# A helical minibinder for an RlpA family lipoprotein

The binder covers a stretch of the target made of strand edges, neighbouring loops and one short helix, mixing hydrophobic side chains with basic ones. The target is a septal ring lytic transglycosylase RlpA family lipoprotein from a Bacteroidota bacterium, possibly just one domain of it. All structures and binding outcomes here come from computational prediction, not measurement.

Target: MGSVYAQELRNTGMASTYASCDVGQPTASGEVYQSTLYTACHATLPFGTVVRVTNLRTNKSVLVTINDRFDYKTNRVIDVSNVAATELGLFENVAPLVSIEVVSTPTEETKATTPANEG

Starting binder, 72 residues: SNRNRREVRLYITFLKVLIKEEDAKLTKLLFEHLQEYMAELEADGELTDEERKDYEEIKKVYDAFMARVAAQ

In silico complex, binder last:
Amino acid sequence: MGSVYAQELRNTGMASTYASCDVGQPTASGEVYQSTLYTACHATLPFGTVVRVTNLRTNKSVLVTINDRFDYKTNRVIDVSNVAATELGLFENVAPLVSIEVVSTPTEETKATTPANEG
Amino acid sequence: SNRNRREVRLYITFLKVLIKEEDAKLTKLLFEHLQEYMAELEADGELTDEERKDYEEIKKVYDAFMARVAAQ
């Protein structure tokens, strides 16, 4: 884990969305990617975490649930589902920049349940 | 790798757009992210000379922009 400065930088930055060929493929959580569900890919947040994503160019916001991981090295802060990207206006400007804020996390009592991770 | 080079070039493209728009706050934010990305690539042994050259070129543009903003 980096310094406090490094953690703050990871809450803002570049964002993108999924390719059309990703539809129907498993995410890292085992859930199937569906372009119409409000889900996202994050480097480290636990699966099931709900975040508010705010597009810094449009000021639009959307809630998404983390269910995926980046499978490559990147400093992107989040990649969101296609429906979330549309609501954010992610493609309205060049340089899609966002901030994220954790709204809720799965608790130890709910334990990231085996059914969700097994798909 | 080609993905790393494409990511660095995306940062550069976006920085040029934000500078043209005179958006000093978002320009600074994105440049700091590029610096962190470059540091992570270097720490993992993945940073090439071409990426270093690309970074140095945009850094000159960025430094000039921020100096102009500070002088206003």

Each candidate is made from, and compared with, the best design so far. Mutations are always in the binder.

1. We begin with p.Phe14Ser, p.Val17Ile and p.Leu30Lys. On the first helix, Phe14 lies against target Met14 and Val94 through Pro96, and Val17 against Val94; on the second, Leu30 grazes target Met14 and Leu97. Together they are predicted to strongly disfavor binding. No reliable pose emerges, perhaps because losing the ring and adding a charge both undermine a hydrophobic patch.

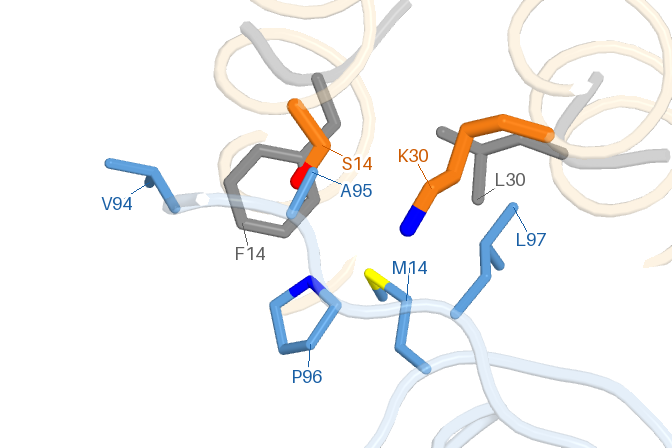
Binder p.Phe14Ser and p.Leu30Lys beside target Met14 and Val94 through Leu97, with old side chains gray, new ones orange and target residues blue. Throughout, dashed lines are the polar contacts of just the one model drawn; the discussion ignores those that don't recur across predictions.

2. Next come p.Leu30Ala, at that lightly touching leucine, and p.Glu32Ala, at a second-helix glutamate with no stable target contact. With these, the binder is expected to bind less tightly. Its placement becomes uncertain, which the few contacts at stake hardly explain.

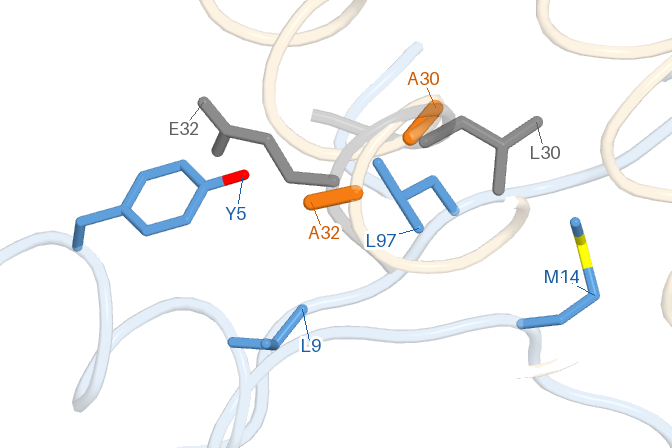
Binder p.Glu32Ala and p.Leu30Ala with target Tyr5, Leu9, Met14 and Leu97.

3. This candidate combines p.Phe14Tyr and p.Val17Leu, both facing the target's Val94 loop, with p.Glu32Ala. The variant is predicted to bind more strongly, and all three are kept. Tyr14 and Leu17 preserve the old packing, and Ala32 brushes target Tyr5 and Leu9. Binder Tyr11 gains a hydrogen bond to target Asn75, and binder Asp23 a salt bridge to target Arg57. The helices may seat better, though no single mutation can be credited.

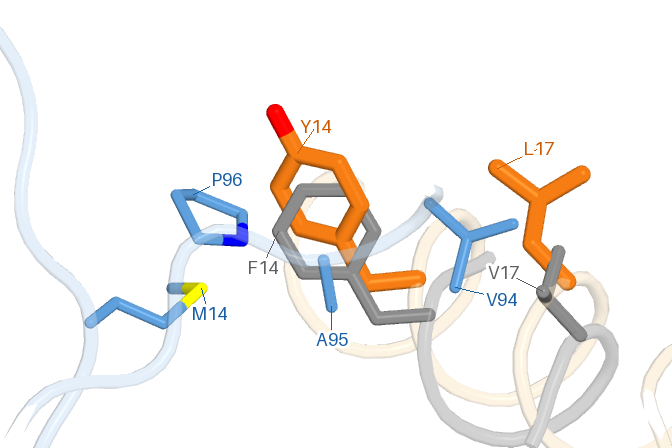
Binder p.Phe14Tyr and p.Val17Leu against target Met14, Val94, Ala95 and Pro96.

4. Mutations p.Leu17Ile and p.Leu18Gln alter adjacent leucines resting on target Val94 and Ala95, respectively. Incorporating them is predicted to reduce affinity sharply. The model finds no convincing pose; a polar glutamine and a differently branched isoleucine may fit this nonpolar loop poorly.

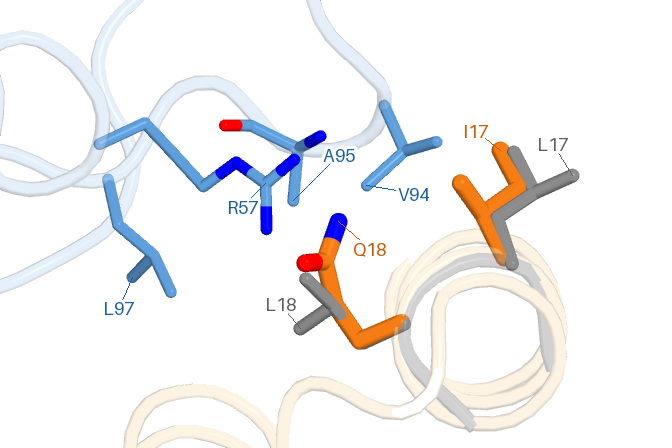
Binder p.Leu18Gln and p.Leu17Ile, overlaid on the earlier pose, with target Arg57, Val94, Ala95 and Leu97.

5. In p.Glu7Leu and p.Leu26Asp, the first-helix glutamate just reaches target Thr74 and Arg76, while the second-helix leucine nestles against target Leu56, Arg57 and Leu97. The pair is predicted to be highly detrimental to binding. No dependable complex results. Burying a carboxylate between leucines is a plausible cost, although position 7 changes too.

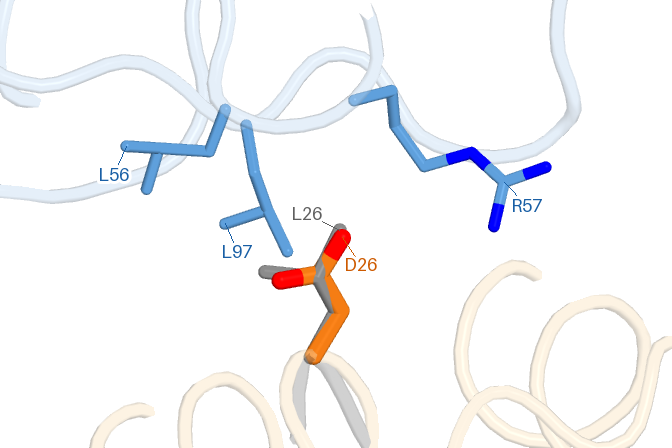
Binder p.Leu26Asp, overlaid on the earlier pose, with target Leu56, Arg57 and Leu97.

6. Consider p.Leu10Glu and p.Gln35Arg: Leu10 skims target Met14, and Gln35, on the second helix, has no lasting partner. Predicted affinity is raised, and both are carried forward. Neither new residue adds a contact, though binder Arg3 settles back against target Tyr72, as in the starting design. The contacts offer little explanation.

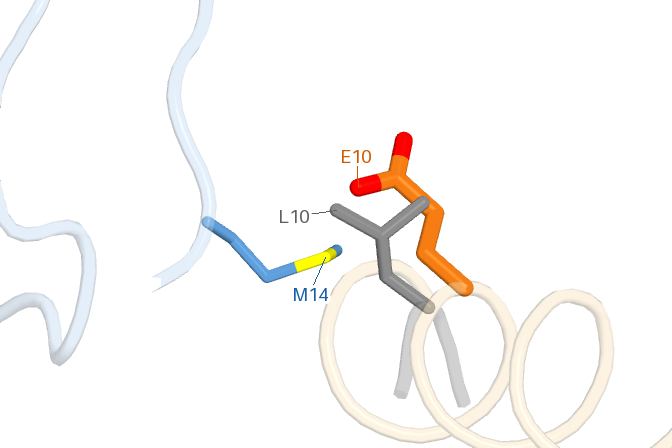
Binder p.Leu10Glu near target Met14.

7. Now p.Leu30Ala comes alone, at a leucine that by this stage packs against target Met14 and Leu97. It is predicted to favor binding and is retained. Ala30 touches only Leu97. Binder Glu7 and Tyr14 gain hydrogen bonds to the backbones of target Asn75 and Leu97, respectively, and binder Glu10 pairs with target Arg76, although Asp23 loses its salt bridge. The smaller side chain may let the first helix settle. Given candidate 2, the benefit apparently depends on the surrounding sequence.

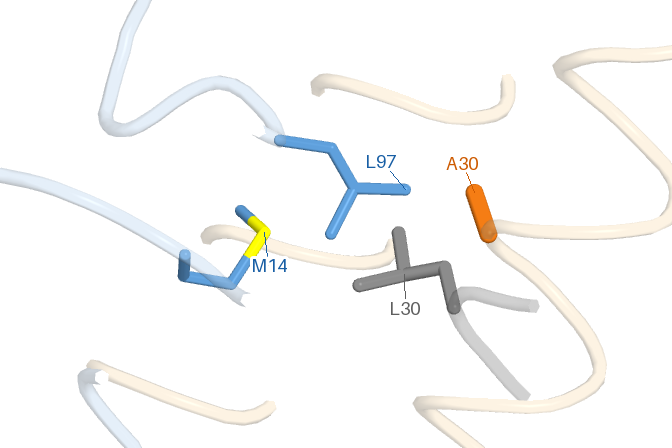
Binder p.Leu30Ala with target Met14 and Leu97.

8. Mutations p.Tyr11Leu and p.Glu21Phe both fall on the first helix. Tyr11 lies on target Met14 and hydrogen bonds to Asn75; Glu21 forms a salt bridge with target Arg57. The binder is expected to bind far less tightly. It has no trustworthy pose, possibly because neither replacement can make those polar interactions.

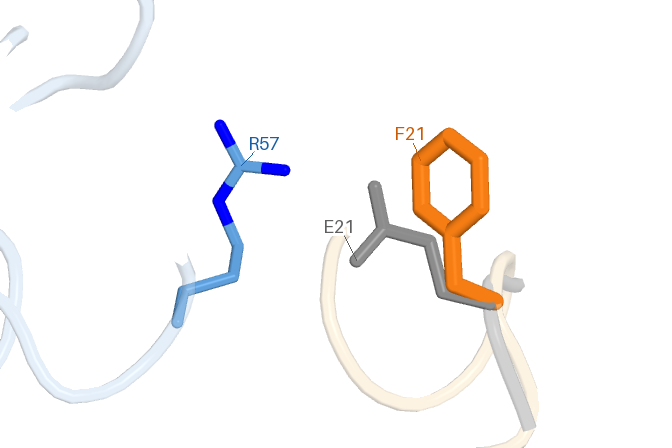
Binder p.Glu21Phe, overlaid on the earlier pose, near target Arg57.

9. Here p.Leu29Gly changes a second-helix residue touching target Leu9 and Leu97, and p.Glu46Asp a loop residue paired with target Lys73. The variant is predicted to bind much less strongly. Its docking is unresolved. Glycine likely sacrifices both packing and helix stability, while aspartate has less reach.

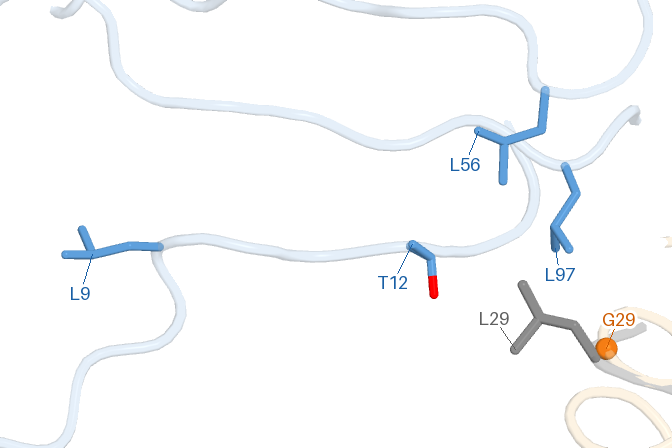
Binder p.Leu29Gly with target Leu9, Thr12, Leu56 and Leu97.

10. With p.Glu10Asp and p.Glu51Met, the first glutamate pairs with target Arg76 and touches Ala95; the second, on the third helix, makes no persistent contact. Incorporating them should boost predicted affinity, so both stay. Asp10 keeps both interactions, Met51 remains unengaged, and binder Leu29 picks up target Glu8. The shorter acid might hold the salt bridge more firmly, but its effect is not isolated.

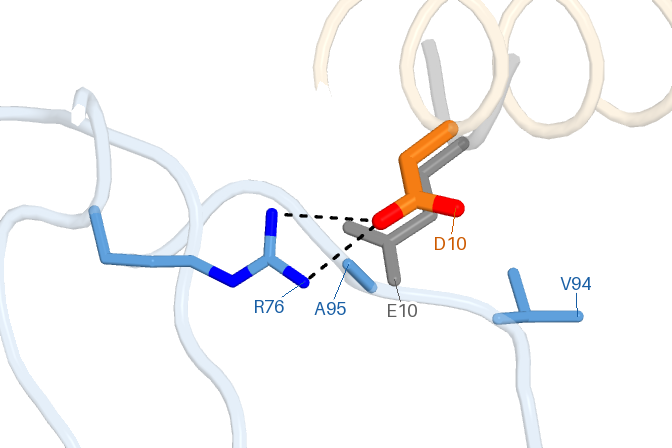
Binder p.Glu10Asp with target Arg76, Val94 and Ala95.

11. Next are p.Leu17Asn and p.Tyr37Phe. Leu17 now leans on target Arg57, and second-helix Tyr37 on target Asn75. These are predicted to be very detrimental to binding. Phe37 keeps its contact, but Asn17 scarcely reaches Arg57, binder Leu18 loses that arginine, and the salt bridges from binder Asp10 and Glu46 disappear. Weaker nonpolar packing along the arginine may loosen the interface.

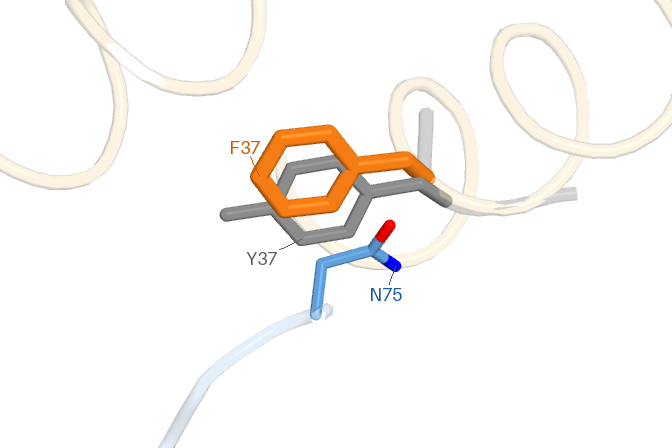
Binder p.Tyr37Phe beside target Asn75.

12. Take p.Glu7Leu with p.His33Arg. Glu7 hydrogen bonds to target Thr74 and the Asn75 backbone; second-helix His33 hydrogen bonds to target Thr12 and touches Leu9 and Leu97. Predicted affinity is lowered. Leu7 packs against target Met14, Asn75 and Arg76, while Arg33 sits near the like-charged target Arg10. Binder Glu36 and Glu40 form salt bridges to Arg10, but apparently cannot offset the repulsion and lost hydrogen bonds.

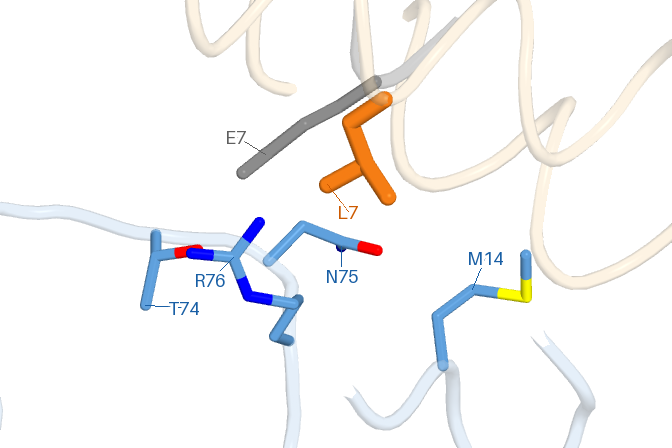
Binder p.Glu7Leu with target Met14, Thr74, Asn75 and Arg76.

13. Mutation p.Tyr11Gln replaces the ring spanning target Met14 and Asn75, and p.Lys25His a second-helix lysine grazing target Glu8. The combination is predicted to disfavor binding heavily. His25 hydrogen bonds to Glu8, but Gln11 holds only Met14, and binder Glu7 trades its hydrogen bonds for a salt bridge to target Arg76. The tyrosine may help position this loop.

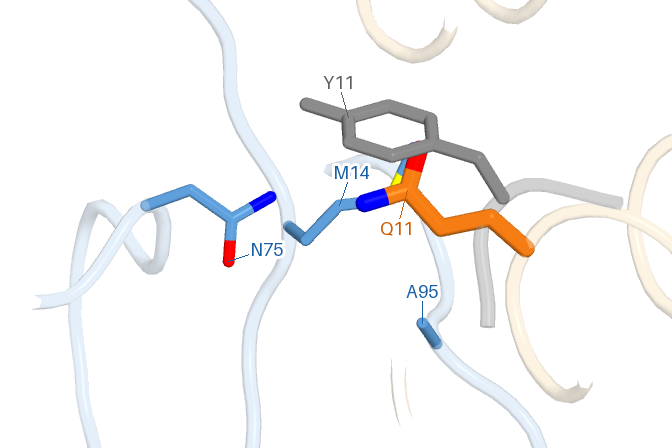
Binder p.Tyr11Gln with target Met14, Asn75 and Ala95.

14. In p.Glu7Asp and p.Leu26Phe, the glutamate both bonds to and packs along the target's Thr74 loop, and the leucine rests on target Leu56 and Arg57. The binder is expected to bind much less tightly. Asp7 keeps both hydrogen bonds but loses its packing, and Phe26 keeps the leucine's partners. Altered side-chain size may shift the helices, though the contacts poorly explain so large a drop.

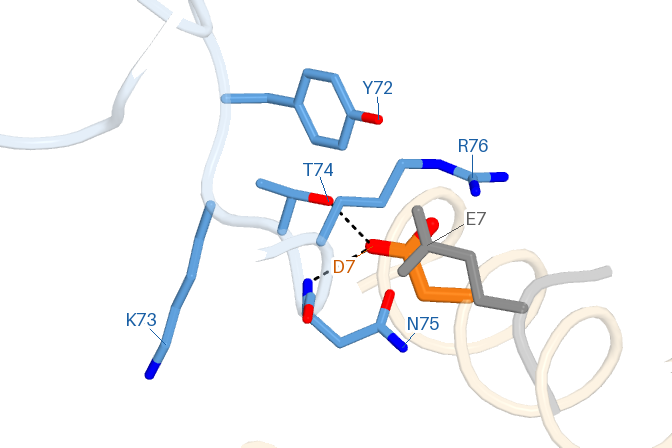
Binder p.Glu7Asp beside target Tyr72 through Arg76.

15. The single mutation p.Glu21Trp replaces the acid paired with target Arg57. This variant is predicted to bind less strongly. Trp21 lies against the arginine, but the salt bridge is gone, as is binder Tyr14's bond to the target backbone. Charge pairing seems worth more here than aromatic packing.

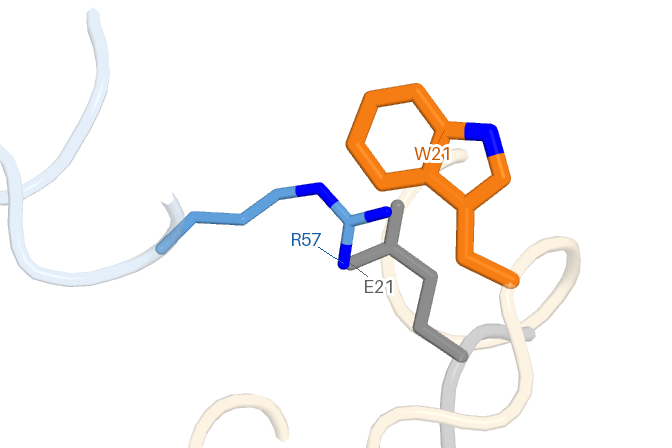
Binder p.Glu21Trp beside target Arg57.

16. Mutation p.Tyr11Met changes only the tyrosine that covers target Met14 and bonds to Asn75. Incorporating it is predicted to reduce affinity. Binder Met11 touches both residues but loses the hydrogen bond, suggesting that packing alone is insufficient, consistent with the leucine and glutamine variants.

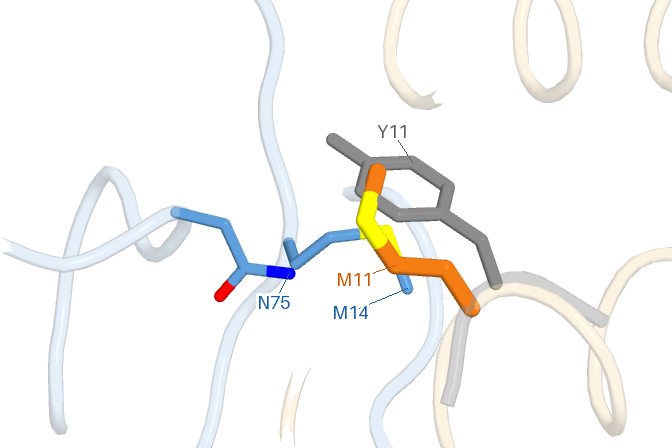
Binder p.Tyr11Met with target Met14 and Asn75.

The best design overall is candidate 10, predicted to bind far better than the start, with a confidently modelled interface. It carries p.Leu10Asp, p.Phe14Tyr, p.Val17Leu, p.Leu30Ala, p.Glu32Ala, p.Gln35Arg and p.Glu51Met.

Final binder: SNRNRREVRDYITYLKLLIKEEDAKLTKLAFAHLREYMAELEADGELTDEMRKDYEEIKKVYDAFMARVAAQ

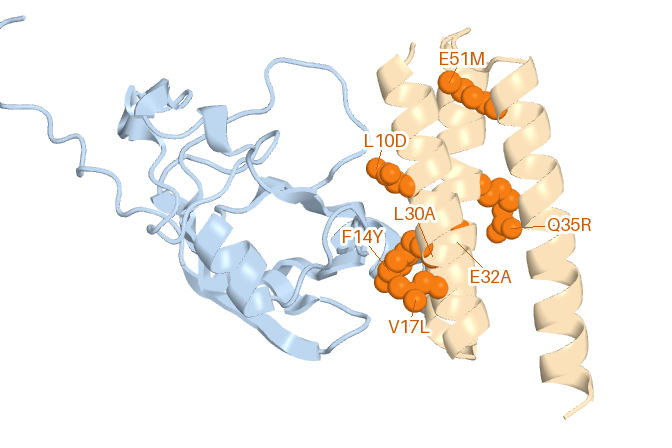
The whole final complex, with the target pale blue, the binder pale orange and side chains that differ from the start as orange spheres.

For this target, the predictions favor a hydrophobic core edged by acids. On the binder's first helix, they favor tyrosines at 11 and 14, which both pack on target Met14 and hydrogen bond to Asn75 and the Leu97 backbone, respectively. Leucines at binder 17, 18, 26 and 29 cover the surface around target Leu56, Arg57 and Leu97, and a small residue suits position 30 once its neighbours are in place. Binder Glu7 and His33 hydrogen bond to target Thr74 and Thr12, respectively. Acids at binder 10 and 21 meet target Arg76 and Arg57, and those at 44 and 46 meet Lys73.

The clearest things to avoid, each tested alone, are methionine for binder Tyr11 and tryptophan for Glu21. Less certainly, since these came in combinations, the predictions disfavor polar residues or glycine in place of the core leucines, serine at 14, leucine or aspartate at 7, and a positive charge at 33, near target Arg10.